The target is the molybdopterin synthase sulfur carrier subunit from Micrococcales.

Target sequence: MATVTVRYFAAARAAAGGLDQETVEADTPESAFAALVATHGPELARVVGISSYLLDGVSLSREALGERVVGAVRIDVLPPFAGG

Starting antibody Fv, numbered sequentially along each chain: VH: DVQLQESGPSLVKPSQTLSLTCSVTGDSITNDIWSWIRKFPGNRLEYMGYVSSNGNPLYNPSLKSRISITRDTSKNQYYLDLNSVTTEDTATYYCANYLAEYWGQGTLVTVSA VL: DIVLTQSPATLSVTPGNSVSLSCRASQSVMFFLHWYQQKSHESPRLLIKFASELESGIPSRFSGSGSGTDFTLSINSVETEDFGMYFCQQILNSTYTFGGGTKLEIK

Predicted structure:
Amino acid sequence: MATVTVRYFAAARAAAGGLDQETVEADTPESAFAALVATHGPELARVVGISSYLLDGVSLSREALGERVVGAVRIDVLPPFAGG
Amino acid sequence: DVQLQESGPSLVKPSQTLSLTCSVTGDSITNDIWSWIRKFPGNRLEYMGYVSSNGNPLYNPSLKSRISITRDTSKNQYYLDLNSVTTEDTATYYCANYLAEYWGQGTLVTVSA
Amino acid sequence: DIVLTQSPATLSVTPGNSVSLSCRASQSVMFFLHWYQQKSHESPRLLIKFASELESGIPSRFSGSGSGTDFTLSINSVETEDFGMYFCQQILNSTYTFGGGTKLEIK
Repeated sequence: MATVTVRYFAAARAAAGGLDQETVEADTPESAFAALVATHGPELARVVGISSYLLDGVSLSREALGERVVGAVRIDVLPPFAGG
Repeated sequence: DVQLQESGPSLVKPSQTLSLTCSVTGDSITNDIWSWIRKFPGNRLEYMGYVSSNGNPLYNPSLKSRISITRDTSKNQYYLDLNSVTTEDTATYYCANYLAEYWGQGTLVTVSA
Repeated sequence: DIVLTQSPATLSVTPGNSVSLSCRASQSVMFFLHWYQQKSHESPRLLIKFASELESGIPSRFSGSGSGTDFTLSINSVETEDFGMYFCQQILNSTYTFGGGTKLEIK
């Protein structure tokens, strides 16, 4: 189990009820996102699905979301900016 | 204990509106997102849409011209209206919450002249 | 939009043996994939949420794995009450598509 702090930006913040961040206990970034989607609902699932991510400031690929994290980590959820 | 129960007619004529009610007990409908799902003959499931905890609906694009999902928080109920039905709308209709932890028993609606 | 293809369509098994059911998505759904069981004349029952999380009250002989486009539901030591239909569903986008199902039947 890790203490995962998820920071929400732009559309992700709106989809998370306006929160700037939340902390959950999870083994992987994926399980952290699953818990947050269960709390906030389907719009957060959609936004997470189109976002990029940073793990402690370093690019986190979609393929790595299932890998274990330990200790205390921070994940930034960075949706693409809306194009006109 | 959250419980859901569908109610409404079992027979609807083509071109009419199919209207169903889901009664929710054990929690307020403002605390979750509530779905309608149907199962056709032949075991095919279709997600129809939901109404959010704020009362905003989202519909499967294949149905959006015919479907309305609404709620009444004072009765703790939410509703399905499906307009202009055909025999292809014959199905068992289920209500369920977003995470599908709770389901109604389902109600068979036959569309027939 | 997103199509889920389940295979096999029918799987015959002797009770006590283990099985795996496949769900393949036409495009990545990440981990936004649920598994359901539906027995005759019953409502669907959630087994696995978010690809691998066992739903409360579901026996531990059920497990889910995979991400992206390839997902597996595994049942260790199938019991007679496990026979029925199994469906996967994507919950990433607004169509919330179900797969066509796998029928698990006694061999």

All structures and binding changes described here are computed predictions, unconfirmed by measurement.

## Candidate 1: heavy 33 and light 32

Mutating heavy isoleucine 33 to valine and light phenylalanine 32 to tyrosine is predicted to strongly disfavor binding. In the starting design, heavy Ile33 rests on target Pro42, and light Phe32 lies against target Val37, Ala45 and Val48. The candidate cannot be placed reliably on the target. A hydroxyl may be unwelcome in that nonpolar patch, but the shorter heavy side chain could matter too. The starting design remains the parent sequence.

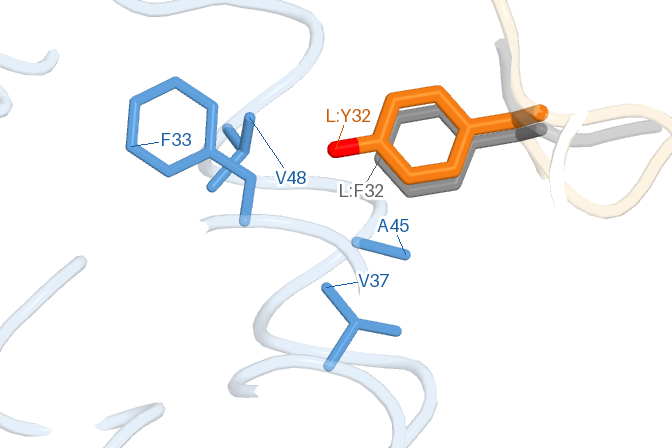
Light phenylalanine 32 (gray) to tyrosine (orange), overlaid on the earlier pose, with target Phe33, Val37, Ala45 and Val48 in blue. These views use one predicted model apiece and draw its polar contacts as dashes; the text goes by what most predictions agree on, which may be fewer bonds.

## Candidate 2: heavy 33

Heavy isoleucine 33 to tyrosine gives a gain in predicted affinity. Isoleucine reaches only target Pro42, whereas the ring also covers Gly41, and heavy Tyr98 picks up target Val37. Glycine leaves its backbone exposed, which probably suits a broad, flat side chain. The tyrosine is carried forward.

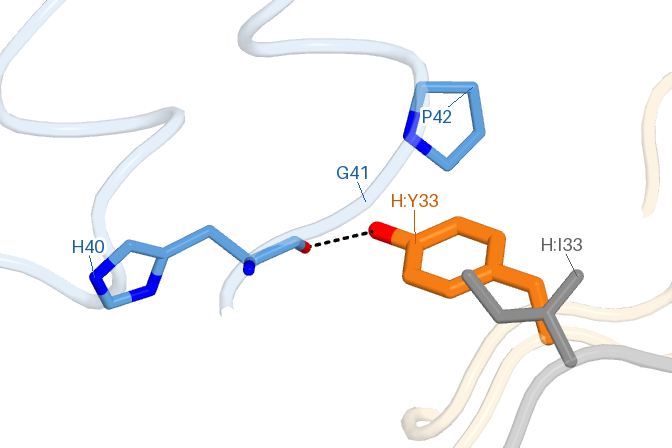
Heavy isoleucine 33 to tyrosine, beside target His40, Gly41 and Pro42.

## Candidate 3: light 94 and 96

With light serine 94 to asparagine and light tyrosine 96 to methionine, the candidate is modelled as a stronger binder than the parent sequence. In CDR-L3, Ser94 has no lasting contact, while Asn94 reaches target Arg46. Light Tyr96 only grazes target Pro42, while the flexible methionine settles against it. Either change could account for the gain, and both are kept.

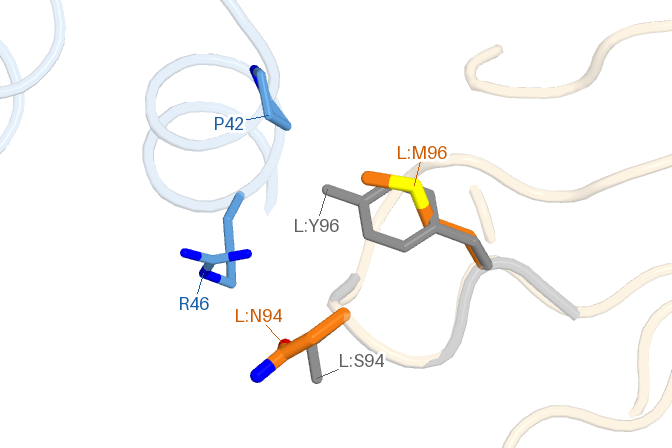
Light tyrosine 96 to methionine and serine 94 to asparagine, with target Pro42 and Arg46.

## Candidate 4: light 30

For light methionine 30 to isoleucine, predicted binding worsens. Both side chains meet target Gly49 from CDR-L1, so the contacts do not explain the difference. An unbranched chain may adapt to this surface more easily than a β-branched one. Methionine stays.

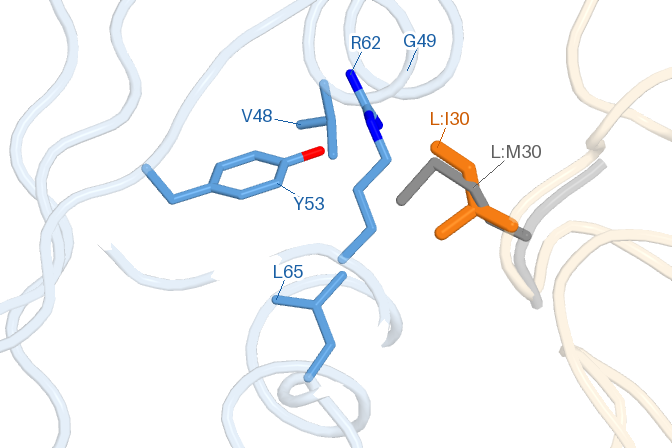
Light methionine 30 to isoleucine, near target Val48, Gly49 and Leu65.

## Candidate 5: heavy 33 and light 31

Once heavy tyrosine 33 to isoleucine and light phenylalanine 31 to arginine are introduced, the antibody is expected to bind more weakly. The heavy reversion gives up target Gly41. Light Arg31 keeps target Glu30 and hydrogen-bonds to Ser31, but leaves Phe33 and Ala34, which the ring had covered.

The neighbors shift as well: heavy Tyr98 and Leu99 lose target Val37 and Ala38 respectively, light Met30 moves from target Gly49 to Val48 and Leu65, and light Phe32 gains target Phe33. Since the reversion undoes an earlier gain, the arginine's own effect is unclear. Neither mutation is kept.

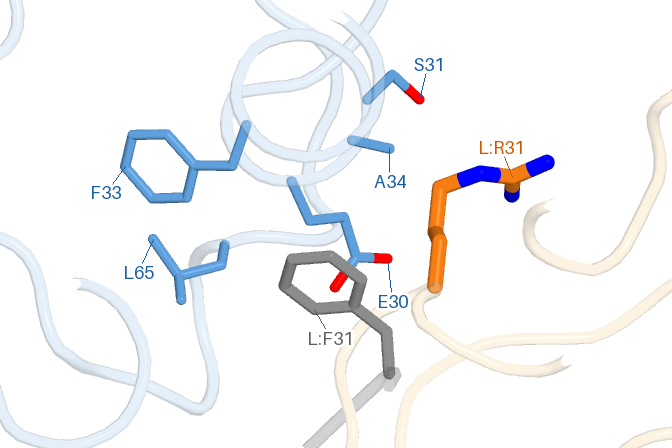
Light phenylalanine 31 to arginine, with target Glu30, Ser31, Phe33 and Ala34.

## Candidate 6: light 92

The prediction places light leucine 92 to glutamine far below the parent sequence. Leucine only skims target Ala45, Arg46 and Gly49. Glutamine sits more firmly against Gly49, and light Met30 gains target Val48, so the contacts offer no clear reason for the drop. Leucine, which stays, may help shape CDR-L3 or shield nearby nonpolar surface.

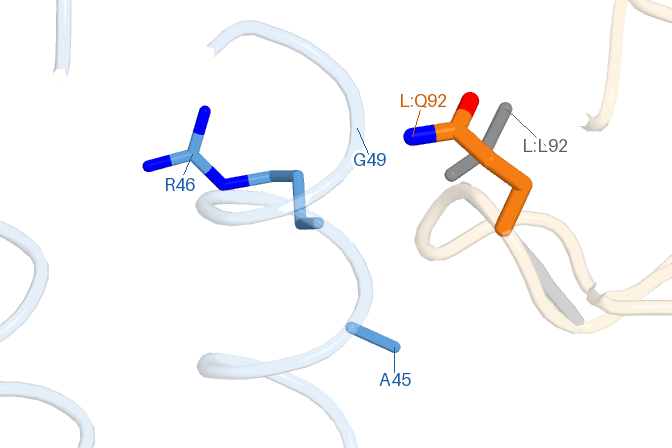
Light leucine 92 to glutamine, facing target Ala45, Arg46 and Gly49.

## Candidate 7: heavy 33 and light 31

Heavy tyrosine 33 to glutamate with light phenylalanine 31 to glutamate strongly disfavors modelled binding. In the parent sequence, the heavy ring covers target Gly41 and Pro42, and the light ring covers target Glu30, Phe33 and Ala34. No dependable complex emerges for the candidate. It plausibly suffers both from losing aromatic surface and from bringing negative charges near target Glu43 and Glu30. Both rings are retained.

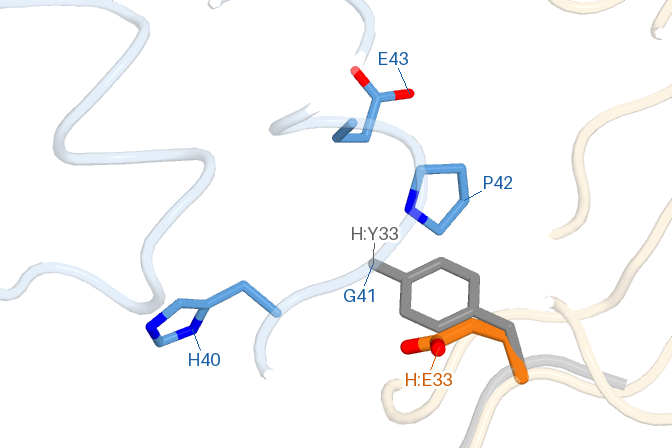
Heavy tyrosine 33 to glutamate, overlaid on the earlier pose beside target His40 through Glu43.

## Candidate 8: light 50 and 94

Light phenylalanine 50 to tyrosine with light asparagine 94 to tyrosine brings a large loss in computed affinity. Beforehand, light Phe50 lies on target Ala34 and Val37, and light Asn94 meets target Arg46. The new binding geometry is too uncertain to read. A hydroxyl facing nonpolar helix surface or extra bulk beside the arginine could be responsible. The pair is dropped.

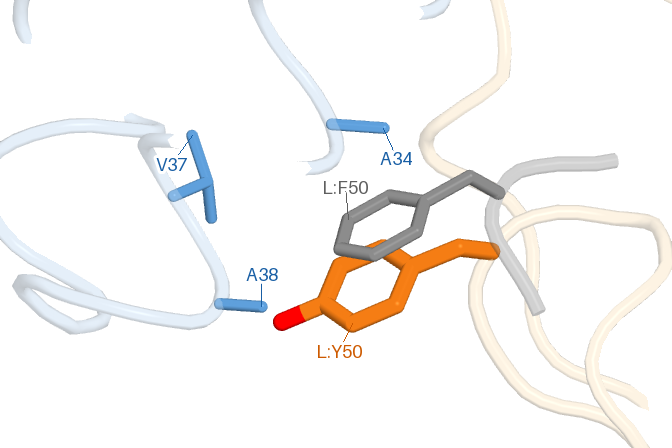
Light phenylalanine 50 to tyrosine, with target Ala34, Val37 and Ala38.

## Candidate 9: heavy 98 and light 93

Built with heavy tyrosine 98 to phenylalanine and light asparagine 93 to glycine, this candidate is predicted to be the stronger binder. The CDR-H3 ring keeps target Val37, Gly41 and Pro42, while light residue 93 loses a marginal contact with target Arg46. These contacts do not account for the gain. Removing the hydroxyl may make the ring easier to bury, or glycine may relax CDR-L3. Both mutations enter the parent sequence.

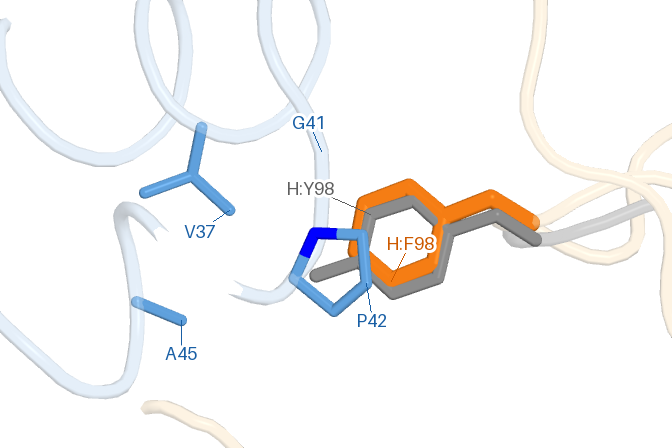
Heavy tyrosine 98 to phenylalanine, among target Val37, Gly41, Pro42 and Ala45.

## Candidate 10: heavy 53

With heavy serine 53 to lysine, predicted binding improves. Serine makes no persistent contact from CDR-H2, but the longer lysine hydrogen-bonds to the backbone of target Thr39. That residue lies near the end of a helix, where free carbonyls tend to welcome a positively charged donor, and this probably explains the benefit. The lysine is carried forward.

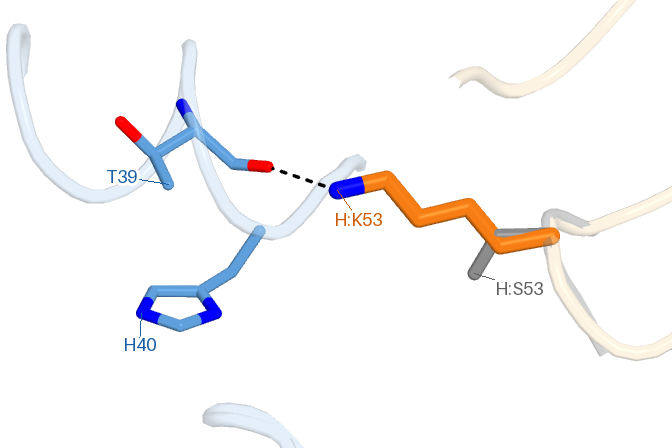
Heavy serine 53 to lysine, next to target Thr39 and His40.

## Candidate 11: heavy 53 and light 50

After heavy lysine 53 to serine and light phenylalanine 50 to aspartate, the antibody becomes a much weaker predicted binder. The mutations remove the donor to target Thr39 and a ring that now spans target Ala34, Val37 and Ala38. No trustworthy pose results, though a carboxylate would presumably be costly to bury on those nonpolar residues. The parent sequence stands.

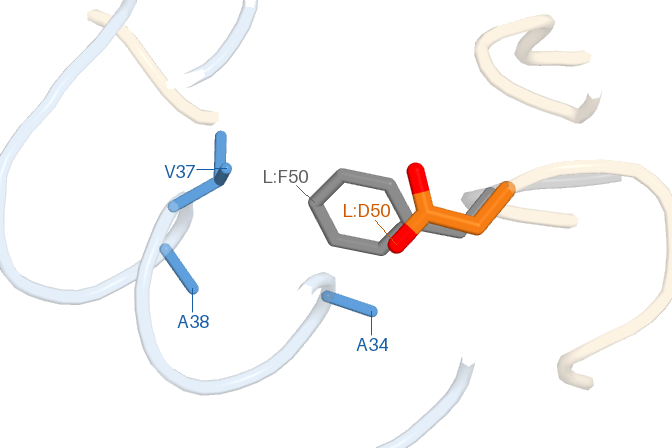
Light phenylalanine 50 to aspartate, overlaid on the earlier pose with target Ala34, Val37 and Ala38.

## Candidate 12: light 50

Light phenylalanine 50 to methionine is computed to fall far below the parent sequence. Methionine still reaches target Ala34 and Val37 but loses Ala38. This isolated CDR-L2 mutation suggests that hydrophobicity alone is insufficient, and that the helix face prefers a rigid, flat phenyl ring. Phenylalanine stays.

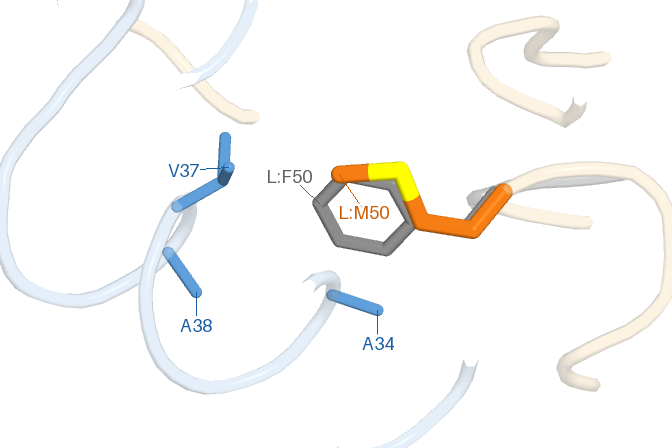
Light phenylalanine 50 to methionine, beside target Ala34, Val37 and Ala38.

## Candidate 13: light 50 and 92

Light phenylalanine 50 to glutamine with light leucine 92 to isoleucine is expected to disfavor binding heavily. The original residues cover target Ala34, Val37 and Ala38 and brush target Ala45, Arg46 and Gly49, respectively. Their replacements cannot be positioned with confidence. Losing the ring is a likely cause, given the methionine result, but isoleucine may contribute. Neither is adopted.

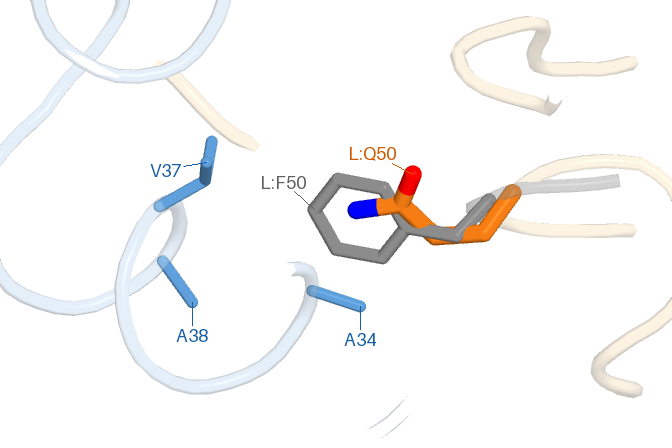
Light phenylalanine 50 to glutamine, near target Ala34, Val37 and Ala38.

## Candidate 14: light 92 and 93

Light leucine 92 to tryptophan with light glycine 93 to serine produces a large loss in predicted affinity. Tryptophan trades leucine's glancing contacts for a firmer one with target Gly49, and serine, like glycine, has no stable target partner. Meanwhile light Phe32 loses target Val37 and Val48. The bulky indole may disturb that ring, although serine could also alter the loop. Both are discarded.

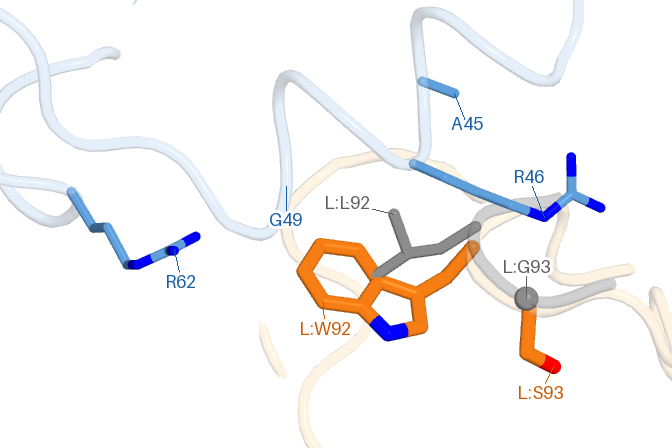
Light leucine 92 to tryptophan and glycine 93 to serine, with target Ala45, Arg46, Gly49 and Arg62.

## Candidate 15: light 94

For light asparagine 94 to valine, modelled binding holds about steady. In the current parent sequence, asparagine both leans on target Arg46 and hydrogen-bonds to it, whereas valine keeps only the packing. The bond may be worth little more than the bonds to water it replaces. With no clear gain, asparagine remains.

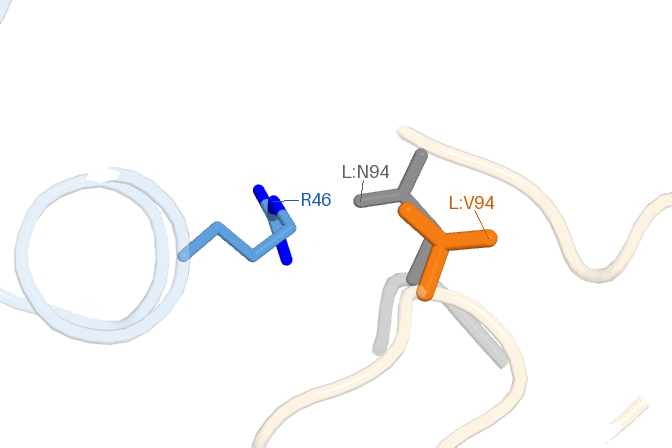
Light asparagine 94 to valine, beside target Arg46.

## Candidate 16: heavy 33 and 99

Once heavy tyrosine 33 to leucine and heavy leucine 99 to aspartate are introduced, predicted binding becomes far weaker. By now heavy Tyr33 lies along target Gly41, Pro42 and Glu43, and hydrogen-bonds to Glu43 and the His40 backbone. Heavy Leu99 covers target Ala38. The candidate's placement is unresolved, but a leucine side chain cannot make those bonds, and aspartate would bring charge to a nonpolar contact. Either could be costly, and neither is kept.

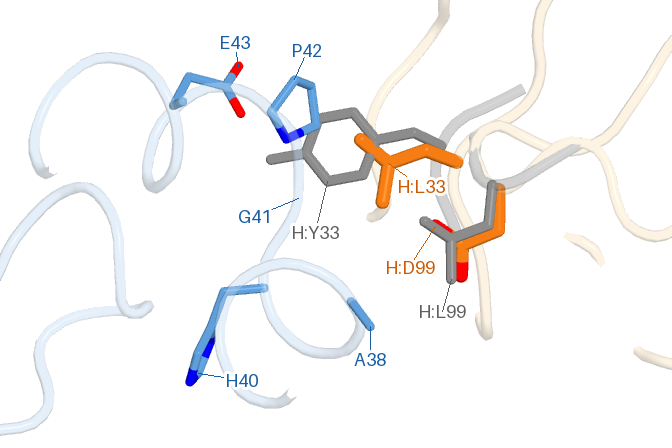
Heavy tyrosine 33 to leucine and leucine 99 to aspartate, overlaid on the earlier pose with target Ala38 and His40 through Glu43.

## The final design

Candidate 10 is the best overall, with a confidently modelled interface and far better predicted binding than the starting design. It carries the new residues Tyr33, Lys53 and Phe98 in the heavy chain, and Gly93, Asn94 and Met96 in the light chain.

Final sequence: VH: DVQLQESGPSLVKPSQTLSLTCSVTGDSITNDYWSWIRKFPGNRLEYMGYVSKNGNPLYNPSLKSRISITRDTSKNQYYLDLNSVTTEDTATYYCANFLAEYWGQGTLVTVSA VL: DIVLTQSPATLSVTPGNSVSLSCRASQSVMFFLHWYQQKSHESPRLLIKFASELESGIPSRFSGSGSGTDFTLSINSVETEDFGMYFCQQILGNTMTFGGGTKLEIK

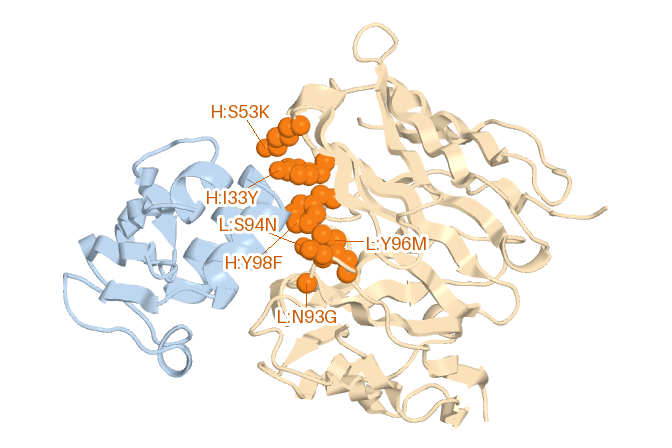
The final complex, with the target pale blue, the antibody pale orange and the side chains changed from the start as orange spheres.

## What this target wants

The predictions favor aromatic and nonpolar side chains over the target's two helices and the glycine between them. Light Phe31, Phe32 and Phe50, with heavy Phe98 and Leu99, cover the surface around target Ala34, Val37, Ala38, Ala45 and Val48. Heavy Tyr33, Tyr50 and Phe98 join light Met96 around target Pro42, and light position 30 prefers methionine to isoleucine at target Gly49.

Hydrogen bonds supplement this packing. Favored donors are heavy Lys53, to the backbone of target Thr39, and heavy Tyr33, to target His40 and Glu43. Heavy Tyr50 bonds to target Glu43 and Arg46 but is never varied, while light position 94 does about as well without its bond.

The predictions argue most directly against replacing light Phe50 or putting glutamine in place of light Leu92, despite that leucine's slight contact. On the less certain evidence of paired mutations, they also discourage acidic residues on the nonpolar patch, extra hydroxyls at light 32 and 50, and added bulk at light 92.